Sequence variants of a minibinder against a putative restriction endonuclease

The target was a putative restriction endonuclease domain-containing protein from Chloroflexota.

Target sequence: MTIDVLPVAGTVSHLPPPPGGRWTVADYERLPDDGQRYELIDGDLRMAPAPNTDHQAAALRIAHYLFTLVEIAGHGRVFAAPIDVELSPTTIVQPDVVVLLHGGAAAITSQRIVGPPDLVVEVVSPGTASYDRREKRDLYAAAGVREYWIADPGHRAVELLTLEGRGYRAEHVYLGQAIIPSAVVPGWTVATDLLFG

Starting binder sequence: GFSRLSRTTKTKIQHAALLIGNLEPKAKKKFKKIFKKLTKDFKKAKTLKELKKVQKDVDKAFDQLAAALRKQYRENGTITDNDNF

Predicted starting complex, target first:
């Protein structure tokens, strides 16, 4: 009998682990279609809680403005969750929004994005804020993601992290009428408050 | 699977509604009609096969919507949003 519990952040106890306890991309591809959001972090299978309506609204608006200013404007491609991004043979994430500029390192396949996007956006919720700010930060920096936006609907703010060397430079937070000074998105002129509706 | 495809298709329909808001009136009316029908088709799909067909139709309509917006962008030099640019 499987455990019938609500989704929680962190490890996945209701699925049998593969032999040896380390999950791979192949194992990820065989995951059940149970409505859950799974991520694979260095061989460790994780499950995120269902997003609330503030999360969904922010993610949609951010994707809309990025799609308009990047893809419609001819600078690249923009994808919104659910979308798999393979960063290594043992790491697949599902960011809320990703931007792939023309000439960037990531490739689009029929199944997923392979390699680091130029920009990743994560919209935090009460259950994921620490995870997005600590573990995801290190993960994206190591993969070579040039910019990482942490959008917080509760505070109507976006934290901008810009890759310098092997890590992100000190966080800068934007809110209200402030415009995120993105190096990745040419001509980003969207007041940050508009991302939250 | 069905669950993941359903979420992807729903998100694209929702995003299309926002993009349609950036179109000039004649094109806006056209795409509102197209996506109203696709929303009904999405709600009716009960099998993976039915949903795959809807997703394919939504993708095609979305590409046409994006092309219309690109044309408008080239002609006007900006991307029109009712309140936001």
């Amino acid at each position: 009998m499987t455990i019938d519990v609500l989704p929680v952040a962190g490890t996945v106890s209701h699925l049998p682990p593969p032999p040896g306890g380390r999950w791979t991309v192949a194992d990820y591809e065989r995951l059940p279609d149970d409505g859950q959001r799974y991520e694979l972090i260095d061989g460790d299978l994780r499950m995120a809680p269902a997003p609330n309506t503030d999360h969904q609204a922010a993610a949609l608006r951010i994707a809309h403005y990025l799609f308009t200013l990047v893809e419609i404007a001819g600078h690249g491609r923009v994808f919104a969750a659910p979308i798999d991004v393979e960063l290594s043979p043992t790491t697949i994430v599902q960011p809320d929004v990703v931007v792939l500029l023309h000439g960037g390192a990531a490739a689009i396949t029929s199944q997923r994005i392979v390699g680091p996007p130029d920009l990743v956006v994560e919209v935090v919720s009460p259950g994921t804020a620490s995870y997005d700010r600590r573990e995801k930060r290190d993960l994206y920096a190591a993969a070579g993601v040039r910019e990482y936006w942490i959008a917080d609907p509760g505070h109507r703010a976006v934290e901008l992290l810009t890759l310098e060397g092997r890590g992100y430079r000190a966080e800068h937070v934007y809110l209200g009428q402030a415009i995120i000074p993105s190096a990745v998105v040419p001509g980003w002129t969207v007041a940050t408050d508009l991302l939250f509706g | 699977g069905f669950s993941r495809l359903s979420r992807t298709t729903k998100t694209k329909i929702q995003h299309a509604a926002l993009l349609i808001g950036n179109l000039e009136p004649k094109a806006k009316k056209k795409f509102k009609k197209i996506f109203k029908k696709l929303t009904k088709d999405f709600k009716k799909a009960k099998t993976l096969k039915e949903l795959k067909k809807v997703q394919k139709d939504v993708d095609k309509a979305f590409d046409q919507l994006a092309a219309a917006l690109r044309k408008q962008y080239r002609e006007n030099g900006t991307i029109t949003d009712n309140d936001n640019f």

All the structures and outcomes here were computed rather than measured, so real binding may differ.

1. The first mutant carried N84D, and its predicted interface was about as stable as before. In the binder's tail loop, N84 had only grazed the target's Y65 and L194, and the aspartate made no lasting contact. There was apparently little to lose, and the starting design remained the parent sequence.

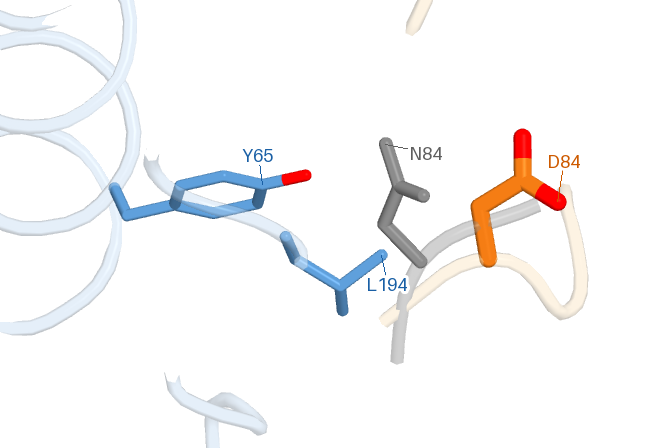
N84D beside target Y65 and L194, with the old side chain in gray, the new one in orange and target residues in blue. Here and below, any dashes link polar atoms that lie close in one sampled model; some don't hold up in repeat predictions, and the text doesn't count them.

2. Modelling F2E suggested better binding, and this mutant became the parent sequence. At the start of helix 1, F2 had made a backbone hydrogen bond to target D33, whereas the glutamate merely brushed target G35. The benefit may have been indirect. Binder R4 replaced S3 in bonding to D33, while in helix 3, A66 met target F67 and R70 formed a salt bridge with target E71.

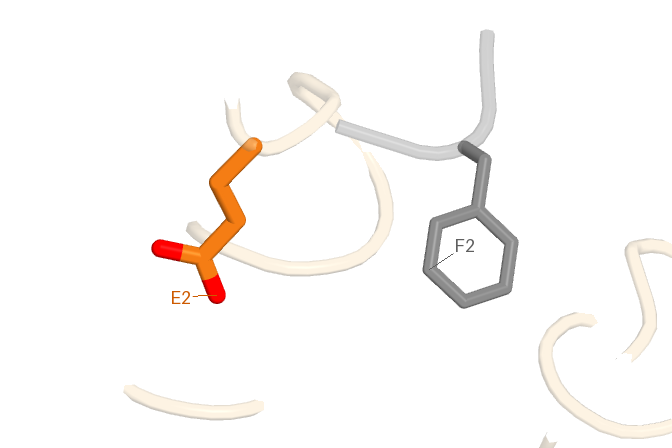
F2E, with the old binder laid onto the new pose and no target residue near enough to draw.

3. Think of R7T+F85V as neutral for predicted binding. In helix 1, position 7 traded a glancing touch on target G35 for packing against target P82. In the tail, F85 had covered the target's Y65, T68, L69 and V190, and the smaller valine kept only Y65. Binder A66 also left target F67. Gains and losses may have cancelled, and neither swap was kept.

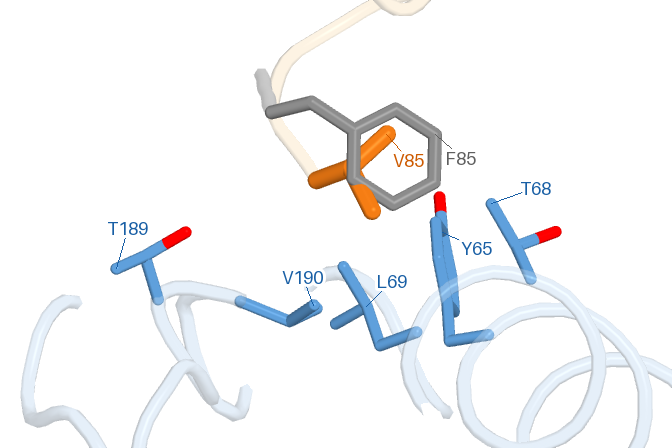
F85V with target Y65, T68, L69, T189 and V190.

4. With L18V+F62K+Y73F introduced, predicted affinity fell sharply, and the parent sequence stayed. The shorter V18 in helix 1 held target H64 but lost L60. In helix 3, K62 and F73 gave up the target's F67 and A73, respectively. Binder Q14, L19 and R70 each lost a contact too. Replacing an aromatic partner for F67 with a charged lysine looked costly, although no single swap could be blamed.

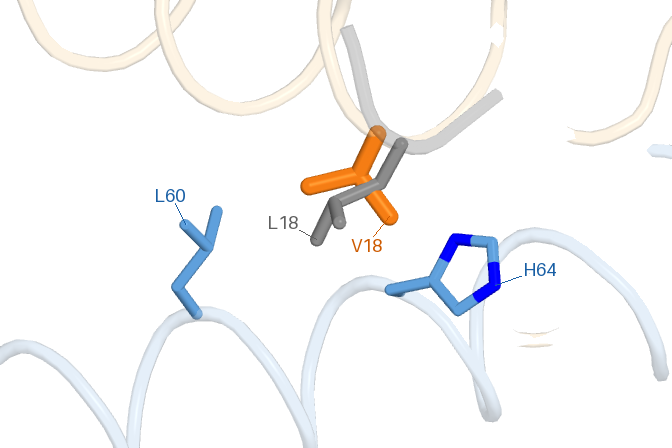
L18V with target L60 and H64.

5. After I79K, the modelled interface was plausibly as stable as before. The tail's I79 had rested on the target's T68 and I72, while the lysine found no regular partner. That hydrophobic contact therefore seemed dispensable, though the swap was not kept.

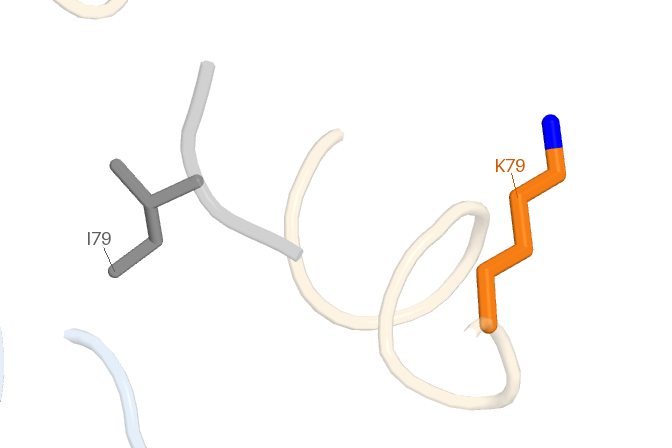
I79K, with the old binder superimposed on the new pose and no target residue close enough to show.

6. The prediction for R7Q suggested essentially unchanged binding, so the arginine stayed. Like threonine earlier, glutamine exchanged a faint contact with target G35 for packing on target P82. Binder position 7 apparently did not need a positive charge.

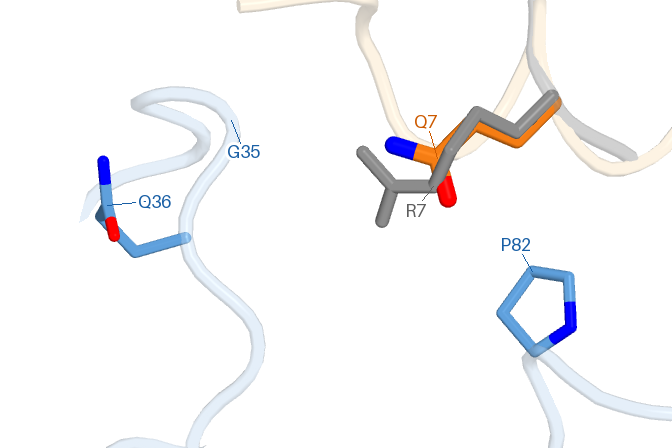
R7Q with target G35, Q36 and P82.

7. Think of R4Q as a downgrade to predicted binding. In helix 1, R4 had made a backbone hydrogen bond to target D33, lain against P82 and formed a salt bridge with D84. Glutamine retained only the P82 contact. A shorter, neutral side chain cannot pair charges with an aspartate, which probably explained the loss. The parent sequence kept R4.

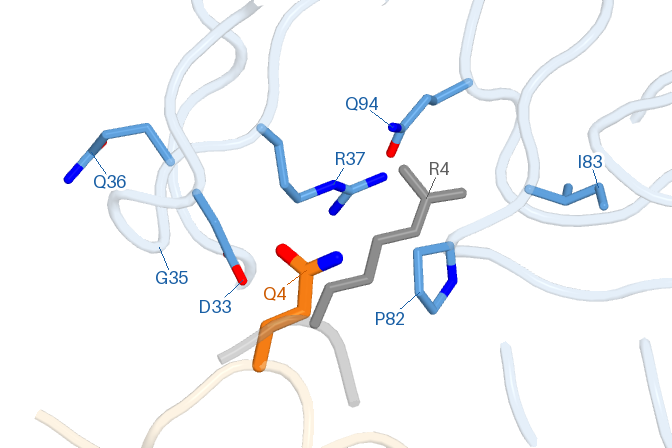
R4Q among target residues including D33, R37, P82 and Q94.

8. With S3R introduced, computed affinity fell, and the swap was dropped. Binder S3 had scarcely reached target D33, whereas the arginine made hydrogen bonds involving the backbone at D33 and D34 and packed against D34. Binder E2 also bonded to D33, while A66 lost target F67. That same loss had accompanied a neutral result in mutant 3, so the contacts did not readily explain this one.

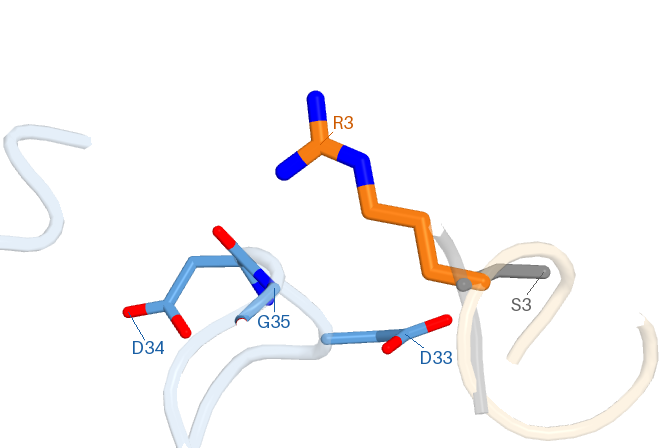
S3R with target D33, D34 and G35.

9. After S3H+D81L+D83H, the interface was predicted to be far more stable, and all three swaps entered the parent sequence. Where serine had barely reached, H3 lay along target D33, D34 and G35 and hydrogen-bonded to D33. Neither tail aspartate had held a steady contact. Now L81 packed against target Y65 and T68, and H83 against target Y65 and L194, with a hydrogen bond to Y65. Binder G1, E2 and N22 gained hydrogen bonds, while L19 and F85 lost some packing. Covering more surface at both ends plausibly helped, but the swaps were not tested separately.

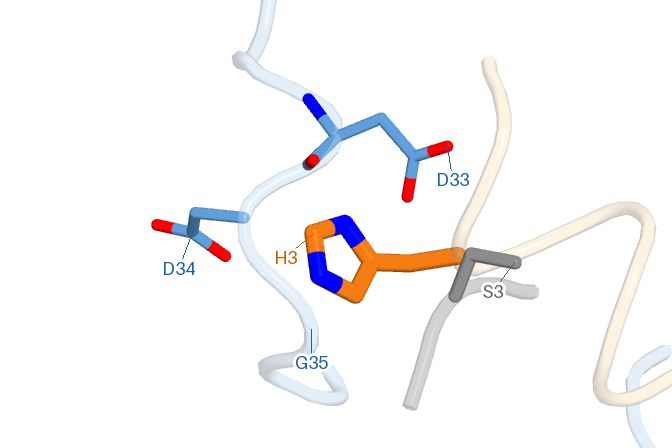
S3H with target D33, D34 and G35.

10. Modelling H15L+Y73L suggested better binding, and both swaps were carried forward. In helix 1, position 15 shifted from the target's H64 and F67 to A63 and H64. In helix 3, position 73 moved from target A73 to I72. Binder T11 gained a hydrogen bond to the backbone of target A81, and binder L19 and N22 engaged H64, although R70 lost its salt bridge and I79 some packing. Leucines may have suited these largely nonpolar patches, but the credit belonged to the pair.

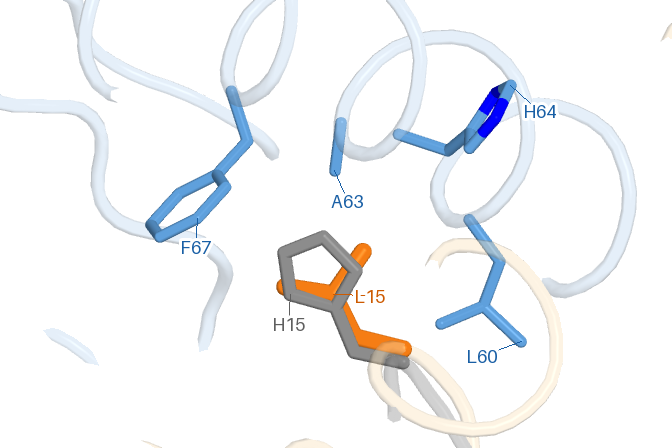
H15L with target L60, A63, H64 and F67.

11. Think of L18Y+I79M as making little difference to expected binding. The tyrosine kept leucine's contacts with target L60 and H64 and added R61. The methionine extended the tail's reach from target T68 to I72 and A73. Both side chains seemed to fit without adding any advantage, and the parent sequence stood.

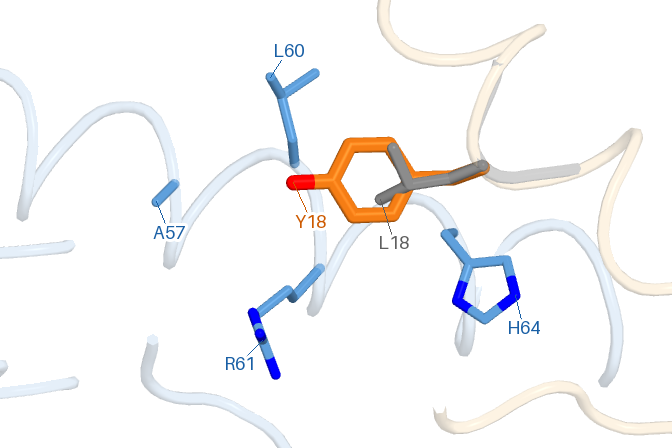
L18Y with target A57, L60, R61 and H64.

12. With T11L+A66M+N82H introduced, predicted affinity dropped steeply, and the mutant was set aside. L11 packed on target A80 but, lacking a hydroxyl, lost threonine's bond to A81. Binder position 66 moved from target F67 to E71 and I72, while position 82 still only skimmed target H64 and Y65. Binder L19 and F62 both lost F67, though L15 gained it. The long methionine may have disturbed that cluster, but its effect was not isolated.

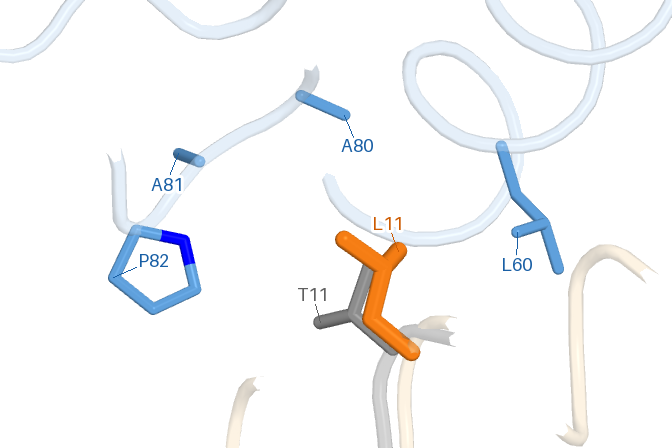
T11L with target L60, A80, A81 and P82.

13. After T8Q, the computed interface was about as stable as before. In helix 1, the longer glutamine settled against target P82, which threonine had only grazed, and binder I79 picked up target L69. Neither addition seemed to matter much, and T8 stayed.

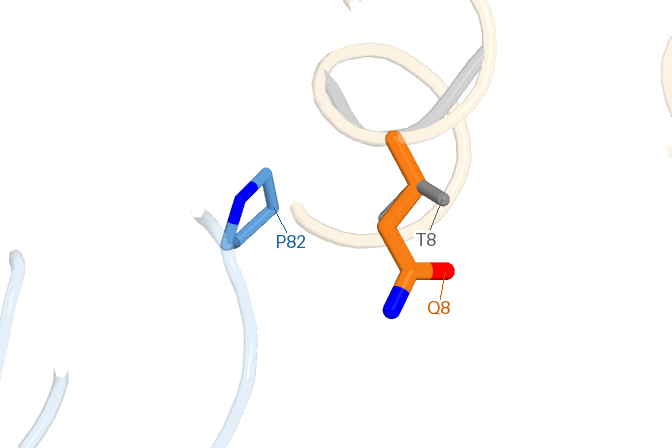
T8Q beside target P82.

14. The prediction for L19Y suggested much poorer binding, so the leucine stayed. Tyrosine kept helix 1 in contact with target H64 and F67 and even hydrogen-bonded to the H64 backbone, while the tail gained some packing. However, binder T11 and N22 lost their bonds to target A81 and H64, and binder L15 left target A63. The bulkier ring probably unsettled the fit of its neighbours along the helix.

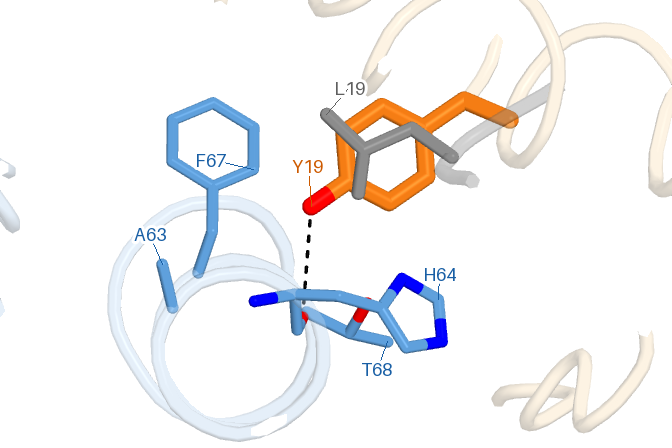
L19Y with target A63, H64, F67 and T68.

15. Think of G1S as a neutral swap for predicted binding. The binder's first residue bonded to target D33 through the backbone either way, which presumably left the new side chain little to do. The parent sequence kept glycine.

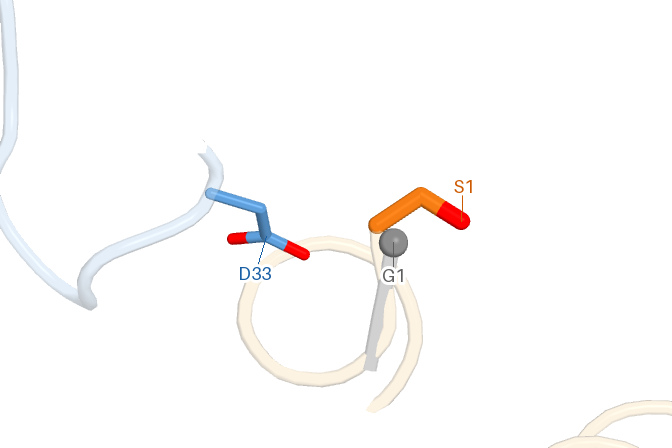
G1S beside target D33.

16. With T8S introduced, modelled affinity held steady, and the swap was not adopted. Serine sat more closely against target P82 than threonine had. As with glutamine, closer contact from binder position 8 brought no evident benefit.

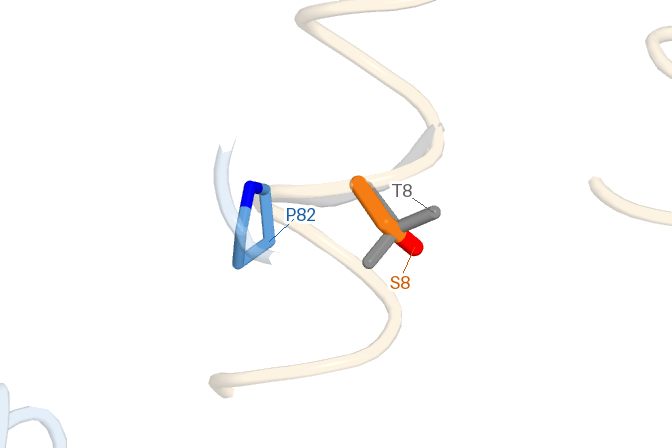
T8S beside target P82.

17. After T8Y+L15T, the predicted interface was plausibly as stable as before, leaving the parent sequence unchanged. Y8 packed against target P82, while the small, polar T15 gave up target A63 and H64 and only brushed L60. Binder T11 also lost its bond to target A81. Either the tyrosine compensated, or those contacts were not essential.

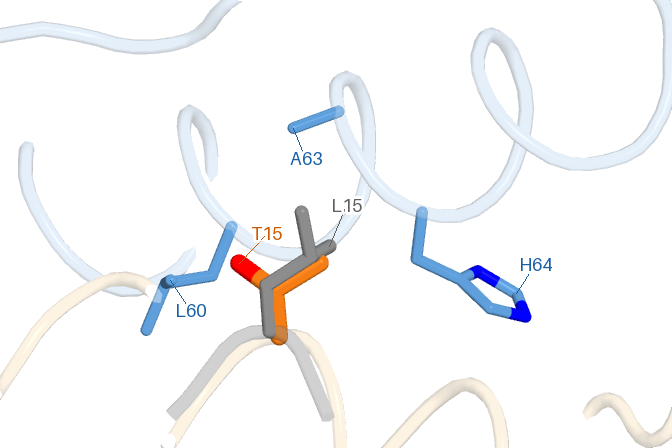
L15T with target L60, A63 and H64.

The best design overall was mutant 10, which carried F2E+S3H+H15L+Y73L+D81L+D83H. It was predicted to bind far better than the start, and its interface was modelled with confidence.

Final binder sequence: GEHRLSRTTKTKIQLAALLIGNLEPKAKKKFKKIFKKLTKDFKKAKTLKELKKVQKDVDKAFDQLAAALRKQLRENGTITLNHNF

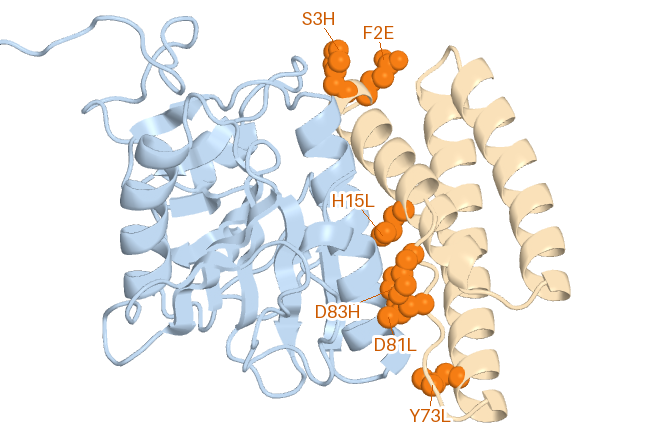
The final complex, with the target in pale blue, the binder in pale orange and side chains that differ from the start as orange spheres.

So what did this target want from a binder? At the target's acidic loops, the predictions favored arginine at binder position 4 to pair with target D84, with the first few binder residues making backbone bonds to D33. Glutamate was preferred to phenylalanine at position 2.

Along the target helix from L60 to A73, they favored a mostly hydrophobic binder face: leucine at 19, with aromatic F62 and small A66 around target F67, and leucines at 15 and 73 as a pair. Around target Y65, they favored L81 and H83 over aspartates in the tail, in combination with H3 at the other end. Binder positions 1, 7, 8, 79 and 84 tolerated the single swaps tried.

The predictions argued against glutamine at 4, arginine at 3, tyrosine at 19, and combinations that cost binder position 62 its contact with target F67. Extra contacts alone were a poor guide to better predicted binding.